# Shaping a nanobody against a Nocardia NTF2 family protein

Our target is a nuclear transport factor 2 family protein from Nocardia.

Here is its sequence: SELGFSTRAVHAGFDPEGRGHRGRDAIAAFWDKAIAATESIEFLFGDSFACGSEVAFTGLIRSTLGGHVIDAEGVFTYRVDEAGKIAALRAYWEVDRAMKTARPA

And here is our starting nanobody, numbered sequentially along the chain: QVQLVESGGGVVQAGGSLRLSCAASGSISSIATMAWYRQAPGNVRRLVAAISSSDDGINYEDSVRGRFTISRDNAENTVSLQMNSLKPEDTAIYYCNVLYYSSEENFFAISWGQGTQVTVSS

In silico complex, binder last:
Amino acid sequence: SELGFSTRAVHAGFDPEGRGHRGRDAIAAFWDKAIAATESIEFLFGDSFACGSEVAFTGLIRSTLGGHVIDAEGVFTYRVDEAGKIAALRAYWEVDRAMKTARPA
Amino acid sequence: QVQLVESGGGVVQAGGSLRLSCAASGSISSIATMAWYRQAPGNVRRLVAAISSSDDGINYEDSVRGRFTISRDNAENTVSLQMNSLKPEDTAIYYCNVLYYSSEENFFAISWGQGTQVTVSS
């Protein structure tokens, strides 16, 4: 899928050290792997807040992998540049919290 | 990369017992769940038992409850399935899997074993 990312875009992914994935190709490669590795991914949104070109929302990403369900609850942010492309995409979540949600599908 | 090695399958008469073992090795940051699945000919792969890090972390399919026991050795990253009172209906290929956090992928990943055959003769 094409998400219209800026060539300077940063996607922190779920890297605890915040190093993320830089550039359109690296971000696309990350999502291609995540989609291929999962039976399903569902985004369950809570509240959202916007200021200018930046958005933050609460929610969770629910993934089904190999017959197991896991919920990554957190805060997710993105910023859009002047061309309308995603310039930054970040996810704030805790691995240990998500692990405690693991259960059979 | 996580590798799984299954062992303990074989041929046994009805009423008998087998113990399956599955050892995980490789680049594991954290293991969330280890589980056994089985697949009989012509059927889909189905959960048999799972053991996870949650408080209510042991699950069994109804047909094996009371006969099978899943256990986990965290020091060895090994999951075992003790199968007692085996029935011909338990005949299947048994697969181990592990759900783990991958720092390389920055998300959760799944690995499957190659499977071990269990055959219960009447």
């Amino acid at each position: 899928s094409e998400l219209g990312f800026s060539t300077r875009a940063v996607h922190a992914g779920f890297d605890p050290e915040g190093r993320g994935h830089r550039g359109r190709d690296a971000i696309a490669a990350f999502w291609d792997k995540a989609i291929a590795a999962t039976e399903s991914i569902e985004f369950l949104f809570g509240d959202s807040f916007a200021c200018g070109s930046e958005v933050a929302f609460t929610g969770l990403i629910r993934s089904t992998l190999g017959g197991h369900v896991i919920d990554a609850e957190g805060v997710f942010t993105y910023r859009v540049d002047e061309a309308g492309k995603i310039a930054a995409l970040r996810a704030y979540w805790e691995v240990d919290r998500a692990m405690k949600t693991a259960r059979p599908a | 990369q996580v590798q799984l090695v299954e062992s303990g399958g074989g041929v046994v008469q009805a009423g008998g017992s087998l113990r399956l073992s599955c050892a995980a090795s490789g680049s594991i940051s954290s293991i969330a769940t280890m589980a056994w699945y089985r697949q009989a000919p012509g059927n889909v792969r189905r959960l048999v038992a799972a053991i996870s890090s949650s408080d209510d972390g042991i699950n069994y399919e109804d047909s094996v409850r009371g006969r099978f026991t899943i256990s986990r050795d965290n020091a060895e990253n090994t999951v075992s399935l003790q199968m007692n009172s085996l029935k011909p209906e338990d005949t299947a290929i048994y697969y181990c899997n592990v759900l783990y956090y991958s720092s390389e992928e920055n998300f959760f990943a799944i690995s499957w074993g190659q499977g071990t055959q269990v055959t219960v003769s009447s």

Every structure and every change in binding we discuss is computed, not measured.

## Mutant 1

L99K/E105P/N106R/F107V versus the starting design: far weaker predicted binding. Beforehand, the binder's L99 rests against target L65 and H68, its E105 forms a salt bridge with target K33, and its N106 meets target F14. Putting charge on a greasy contact and removing an ion pair could both hurt, but the mutant has no reliable placement to inspect. The start remains our working design.

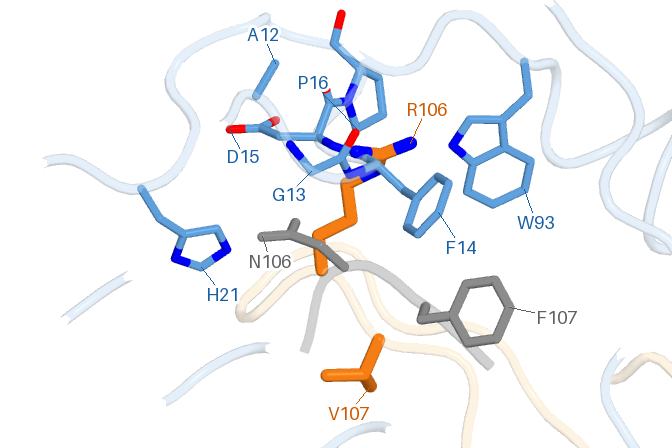
N106R and F107V overlaid on the earlier pose near target F14, D15 and W93, with old side chains gray, new ones orange and the target blue. The close-ups each come from a single predicted structure, whose polar contacts are dashed; the text follows the consensus of the predictions, so the two can differ.

## Mutant 2

For A35P/Y101R/N106Y/F107L, the predicted affinity declines. Arginine at binder position 101 gives up tyrosine's aromatic contact with target W93, and the new Y106 leaves target F14. The binder's N97 also loses its hydrogen bonds to target G66 and H68, so the damage may extend beyond the swapped positions.

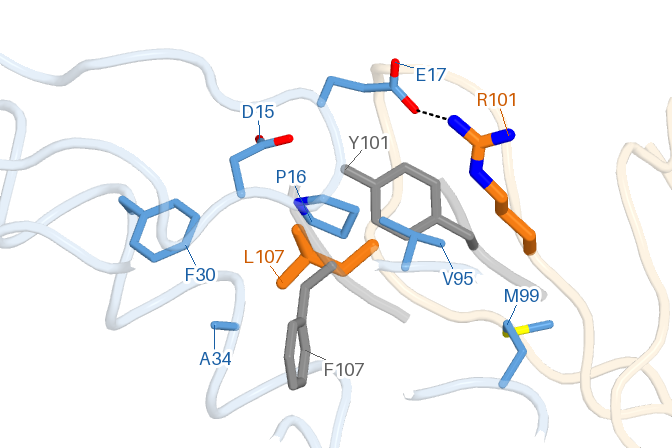
Y101R and F107L, with target P16, F30, V95 and M99.

## Mutant 3

With N106G/I110V, we'd expect stronger binding than the working design's. Both swaps sit in CDR3. Valine keeps isoleucine's contacts with target L65 and G66, while glycine only grazes the target. Next door, though, the binder's F107 now settles against target F30, K33, A34 and A37. Perhaps glycine's flexibility lets the loop seat that ring, although we can't separate the swaps. We carry both forward.

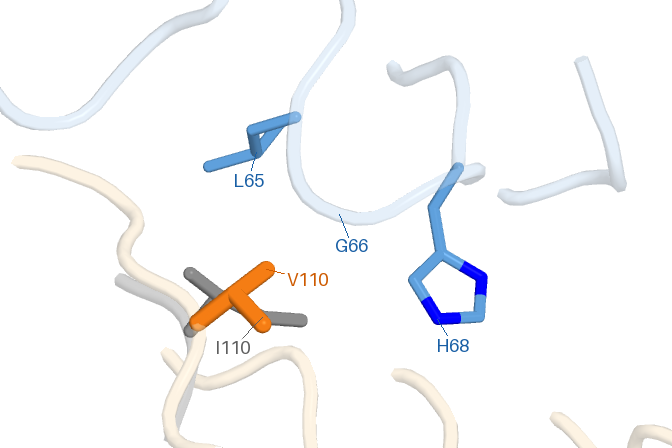
I110V beside target L65, G66 and H68.

## Mutant 4

S53K/N97F/S103H/G106N is predicted to bind less strongly. The new lysine in CDR2 pairs with target D96, but phenylalanine at binder position 97 cannot make asparagine's hydrogen bonds to target H68 and the G66 backbone. Those bonds may be worth more than the added packing, though our glycine is gone too.

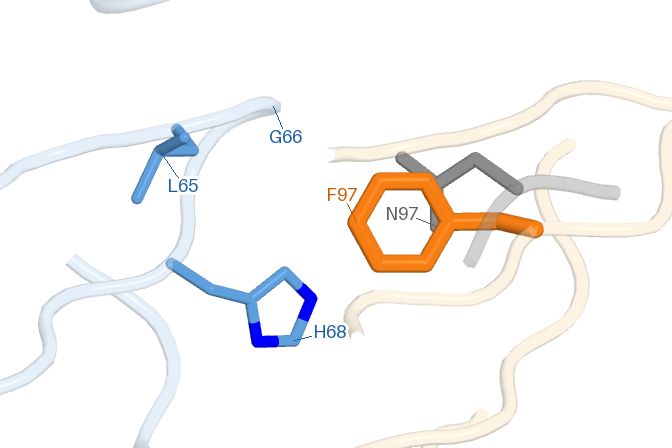
N97F with target L65, G66 and H68.

## Mutant 5

Next comes E105W/F108I, and the predicted verdict is an impaired binder. Tryptophan lies against target K33 but cannot replace glutamate's salt bridge. Isoleucine at binder position 108 still touches target I70 and M99, yet loses W93 and A98, suggesting it fills this hydrophobic patch less well than a ring.

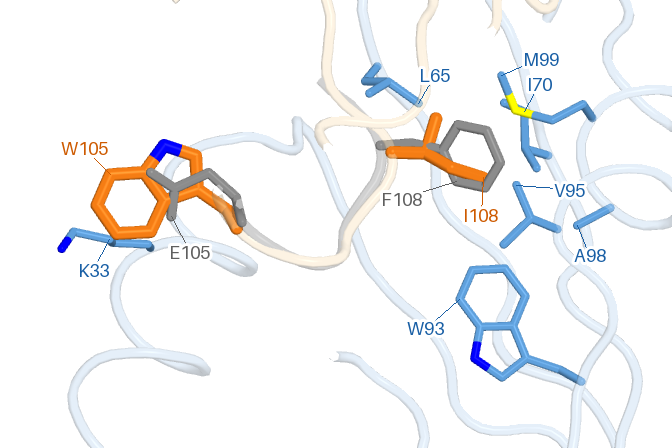
F108I and E105W, with target K33, I70, W93 and M99.

## Mutant 6

Now look at S30T/T33V/G106R/V110I. The prediction: it reduces binding. Our arginine makes a salt bridge with target D15 and a hydrogen bond to the G20 backbone, but also approaches the target's positive R19. The other swapped positions keep their contacts. Repulsion, or lost loop flexibility, may outweigh the gains.

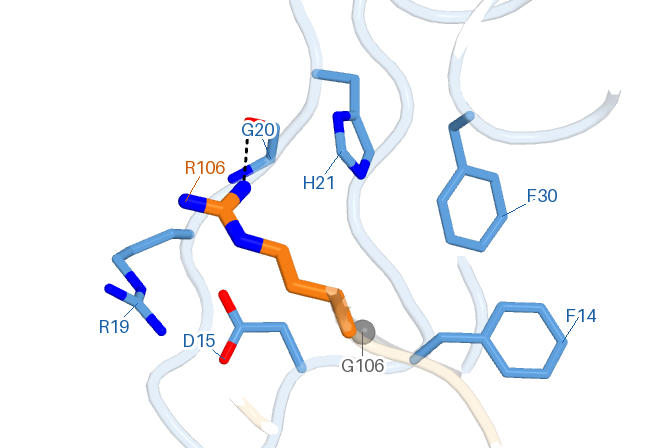
G106R among target D15, R19, G20 and H21.

## Mutant 7

N59L/S103D/G106T/F108Y versus the working design: weaker, as modelled. Tyrosine at binder position 108 adds target S63 and L65 but loses A98, and our framework Y37 drops its hydrogen bond to target G66. A hydroxyl may sit poorly in that greasy patch, although threonine, now touching target D15, also replaces our glycine.

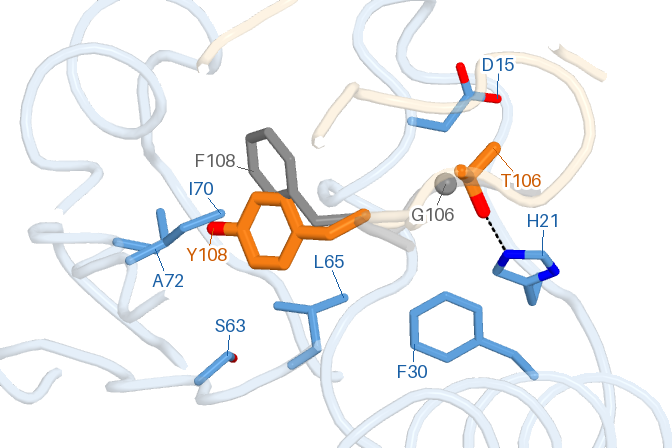
F108Y and G106T, with target D15, S63, L65 and I70.

## Mutant 8

For Y101K/S103N/F107H/F108Y, computed affinity falls steeply. Lysine finds target D96, but sacrifices tyrosine's hydrogen bond to the target F14 backbone and its packing against P16 and W93. Histidine leaves the target helix that our F107 covered. The whole nanobody shifts, and its salt bridge to target K33 breaks. These CDR3 aromatics seem to anchor the pose together.

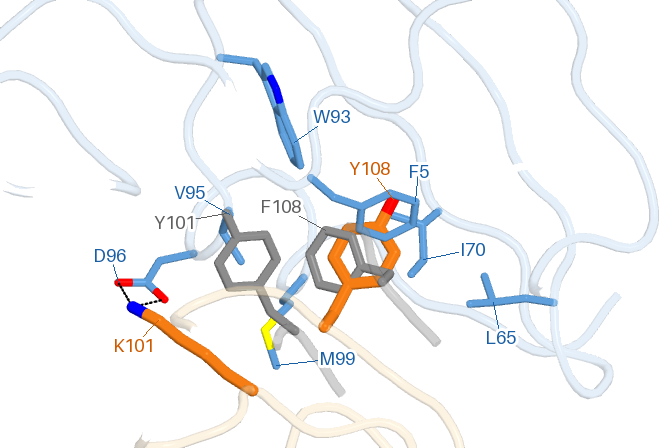
F108Y and Y101K, with target I70, W93, V95 and D96.

## Mutant 9

With I31L/N59Y/L99I/F107Y, we'd expect binding on par with the working design's. Leucine in CDR1 gains packing against target D96, M99 and K100, and isoleucine preserves contact with target L65 and H68. Meanwhile, our Y107 covers less of the target helix, and our N97 loses its bond to target H68. Gains and losses may cancel, and we keep none of the swaps.

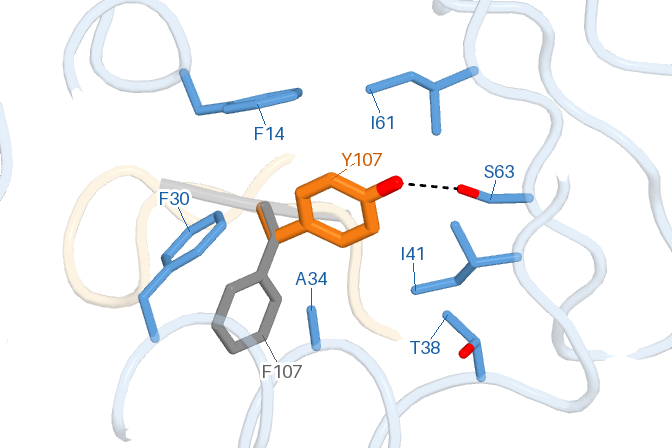
F107Y near target F14, F30 and A34.

## Mutant 10

I31L/A32Y/S103Q/V110Y is predicted to bind less strongly. Tyrosine at binder position 32 only brushes target M99, where alanine sat snugly. Our Y110 still meets target L65 and G66, but framework residues Y37 and W112 both lose their hold on G66. The extra bulk may crowd that target loop.

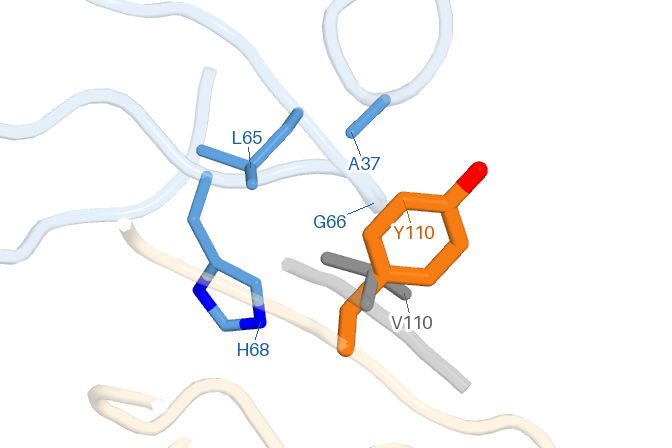
V110Y beside target L65, G66 and H68.

## Mutant 11

Take S54E/S103E, where the computed verdict is an equivalent binder. Our E54 touches target K100 as serine did, without forming a salt bridge, and our E103 finds no lasting partner. Opposite charges can be neighbors without paying off. The working design stays.

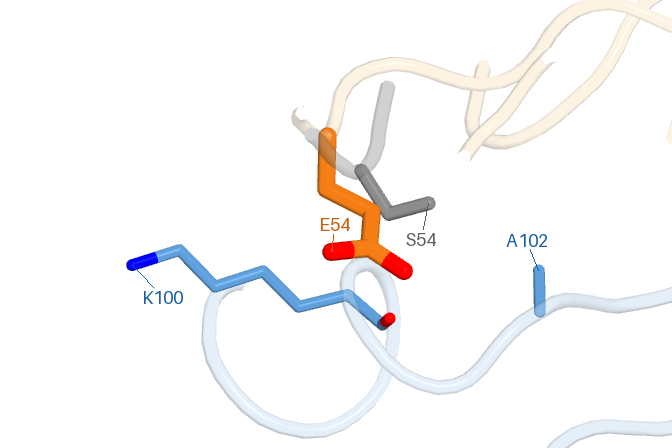
S54E with target K100 and A102.

## Mutant 12

Turning to I31Y/S103E, the prediction is essentially no effect on binding. The tyrosine spreads across target D96, M99 and K100, while its CDR1 neighbors S30 and A32 let go of M99. That looks like an even trade, and we leave both swaps behind.

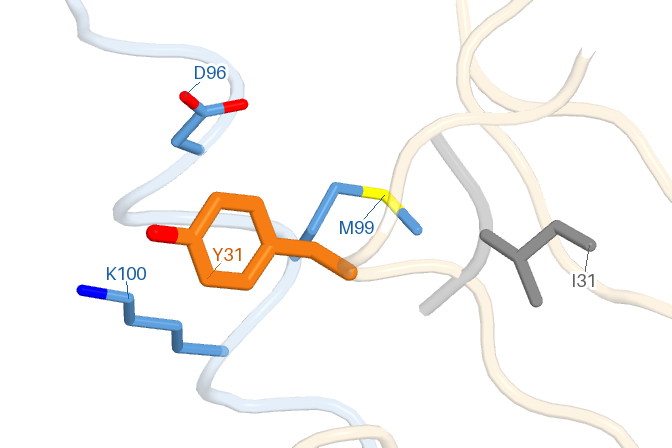
I31Y near target D96, M99 and K100, with the old binder overlaid on the new pose.

## Mutant 13

S54N/N59F/G106L/F108L versus the working design: far weaker in the prediction. Leucine at binder position 108 loses target A98, our N54 eases away from target K100, and our L106 leans on target R19 and G20. Losing both the ring and the glycine may matter, but these modest contact changes don't explain so large a drop.

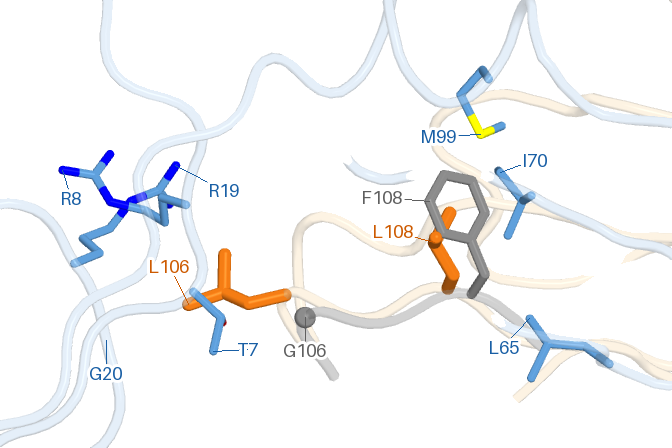
F108L and G106L, with target R19, G20, I70 and M99.

## Mutant 14

For N97L/G106P, modelled affinity goes down. Leucine still touches target G66 but lacks the amide that bonded to it and to H68. Proline takes up contact with target F30 as our F107 loses it, so a stiffer loop may be unseating that ring. Either swap could be responsible.

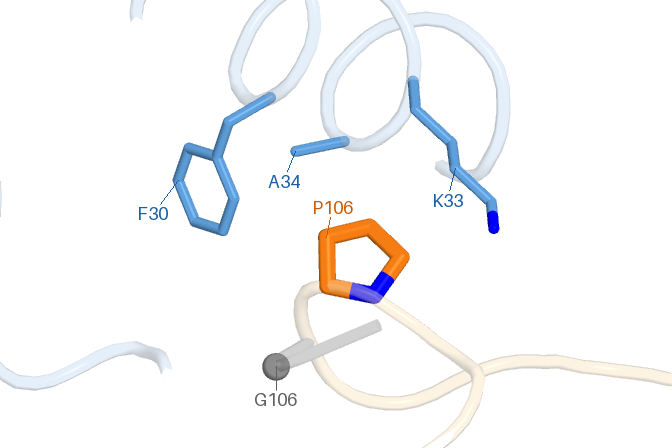
G106P beside target F30, K33 and A34.

## Mutant 15

With S53F/S103Q, we'd expect binding to match the working design's. The CDR2 phenylalanine finds nothing to hold, where serine skimmed target M99. Glutamine reaches target P16, with no evident net benefit. Both positions look peripheral, and we adopt neither swap.

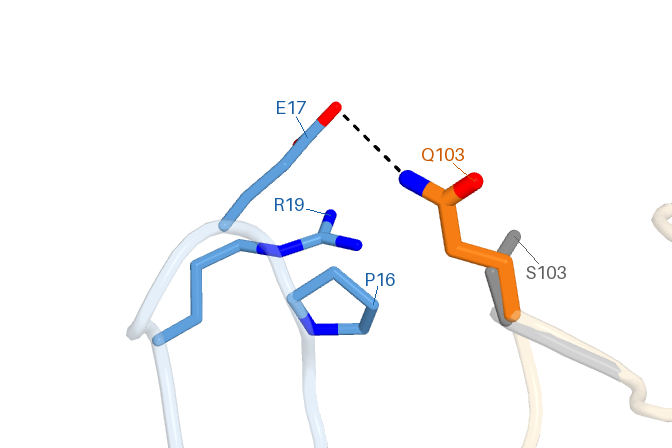
S103Q near target P16, E17 and R19.

## Mutant 16

S30N/S54L/G57S/S103D is predicted to bind more strongly. Where our S54 touched only target K100, leucine packs against both M99 and K100, a natural fit for methionine and lysine's hydrocarbon stem. The binder's N30 and D103 make only glancing contacts, and its S57 makes no stable one. Leucine is a plausible contributor, but nothing isolates it. All four swaps join the working design.

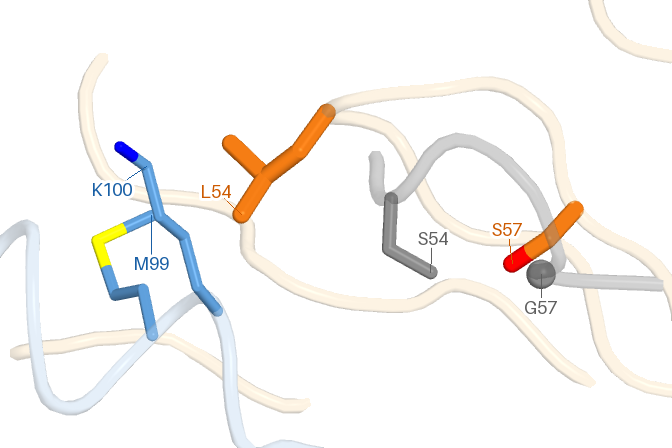
S54L and G57S with target M99 and K100, the old binder overlaid on the new pose.

## Mutant 17

On I31L/N97R/L99M/Y101F, the predicted verdict is a severely impaired binder. Phenylalanine, lacking tyrosine's hydroxyl, loses the hydrogen bond to the target F14 backbone, along with contact to P16. Arginine keeps a bond to target G66 but not H68, and methionine trades target L65 for I70. Our Y37 also loses its bond to target G67. Several polar anchors failing together could explain the fall.

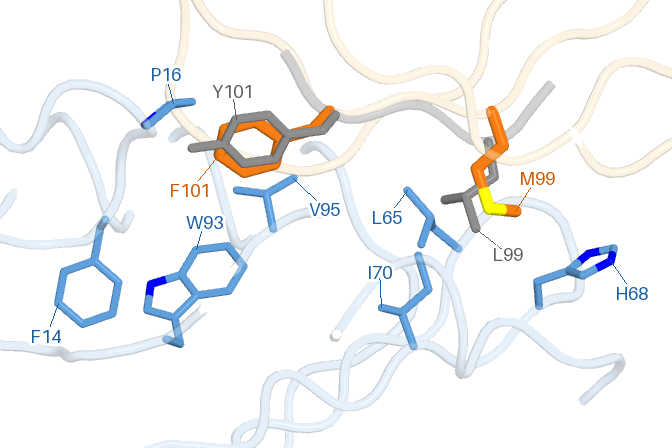
Y101F and L99M, with target F14, P16, L65, H68 and W93.

## Mutant 18

Consider E105D/F107I. The computed call: binding is about unchanged. Aspartate preserves the salt bridge to target K33, and isoleucine still covers target F30, K33 and A34, missing only A37. Keeping the charge and the hydrophobic character seems sufficient here. The working design stands.

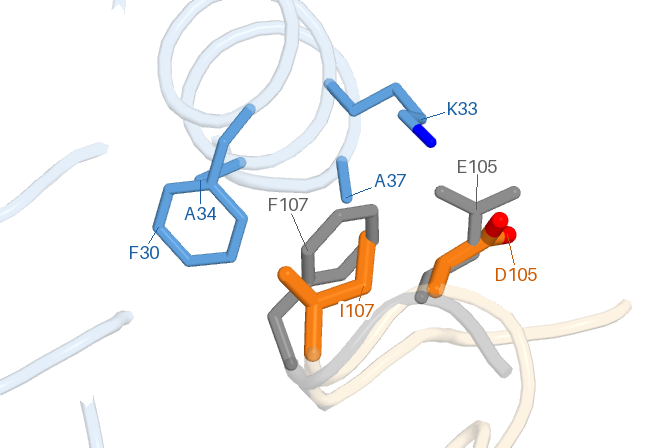
F107I and E105D against target F30, K33, A34 and A37.

## What this target wants

Our best design is mutant 16, which carries S30N/S54L/G57S/S103D/N106G/I110V and is predicted to bind far better than the start, with a confidently modelled interface.

Here is its sequence: QVQLVESGGGVVQAGGSLRLSCAASGSISNIATMAWYRQAPGNVRRLVAAISSLDDSINYEDSVRGRFTISRDNAENTVSLQMNSLKPEDTAIYYCNVLYYSDEEGFFAVSWGQGTQVTVSS

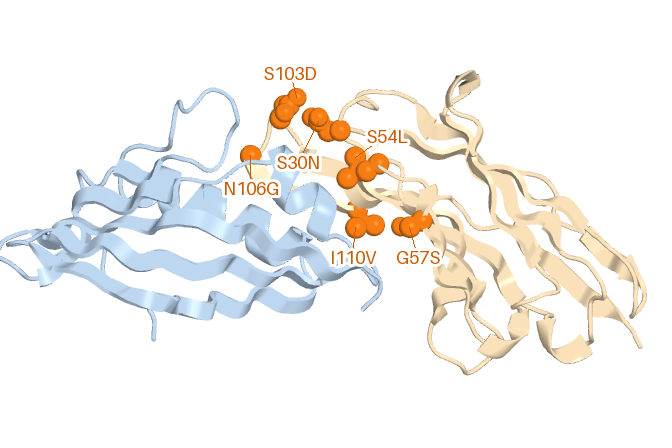
The final complex, with the target pale blue, the binder pale orange and side chains that differ from the start as orange spheres.

Because the swaps come in groups, our lessons about single positions are inferences. The predictions favor a CDR3 with Y101 bonding to the target F14 backbone and F108 filling the patch of target I70, W93, A98 and M99. Along the target helix, they favor a hydrophobic residue at binder position 107 and an acid at 105 facing target K33, with glycine between them.

Around the target's L65 to H68 stretch, they favor hydrogen bonds from the binder's Y37 and N97, flanked by modest aliphatic side chains at 99 and 110. Leucine at binder position 54 appears to suit target M99 and K100, while binder positions 31 and 103 tolerate variety.

And what do the predictions discourage? Replacing the binder's N97, Y101 or F108, putting a side chain back at 106, and buying new contacts at the cost of existing hydrogen bonds.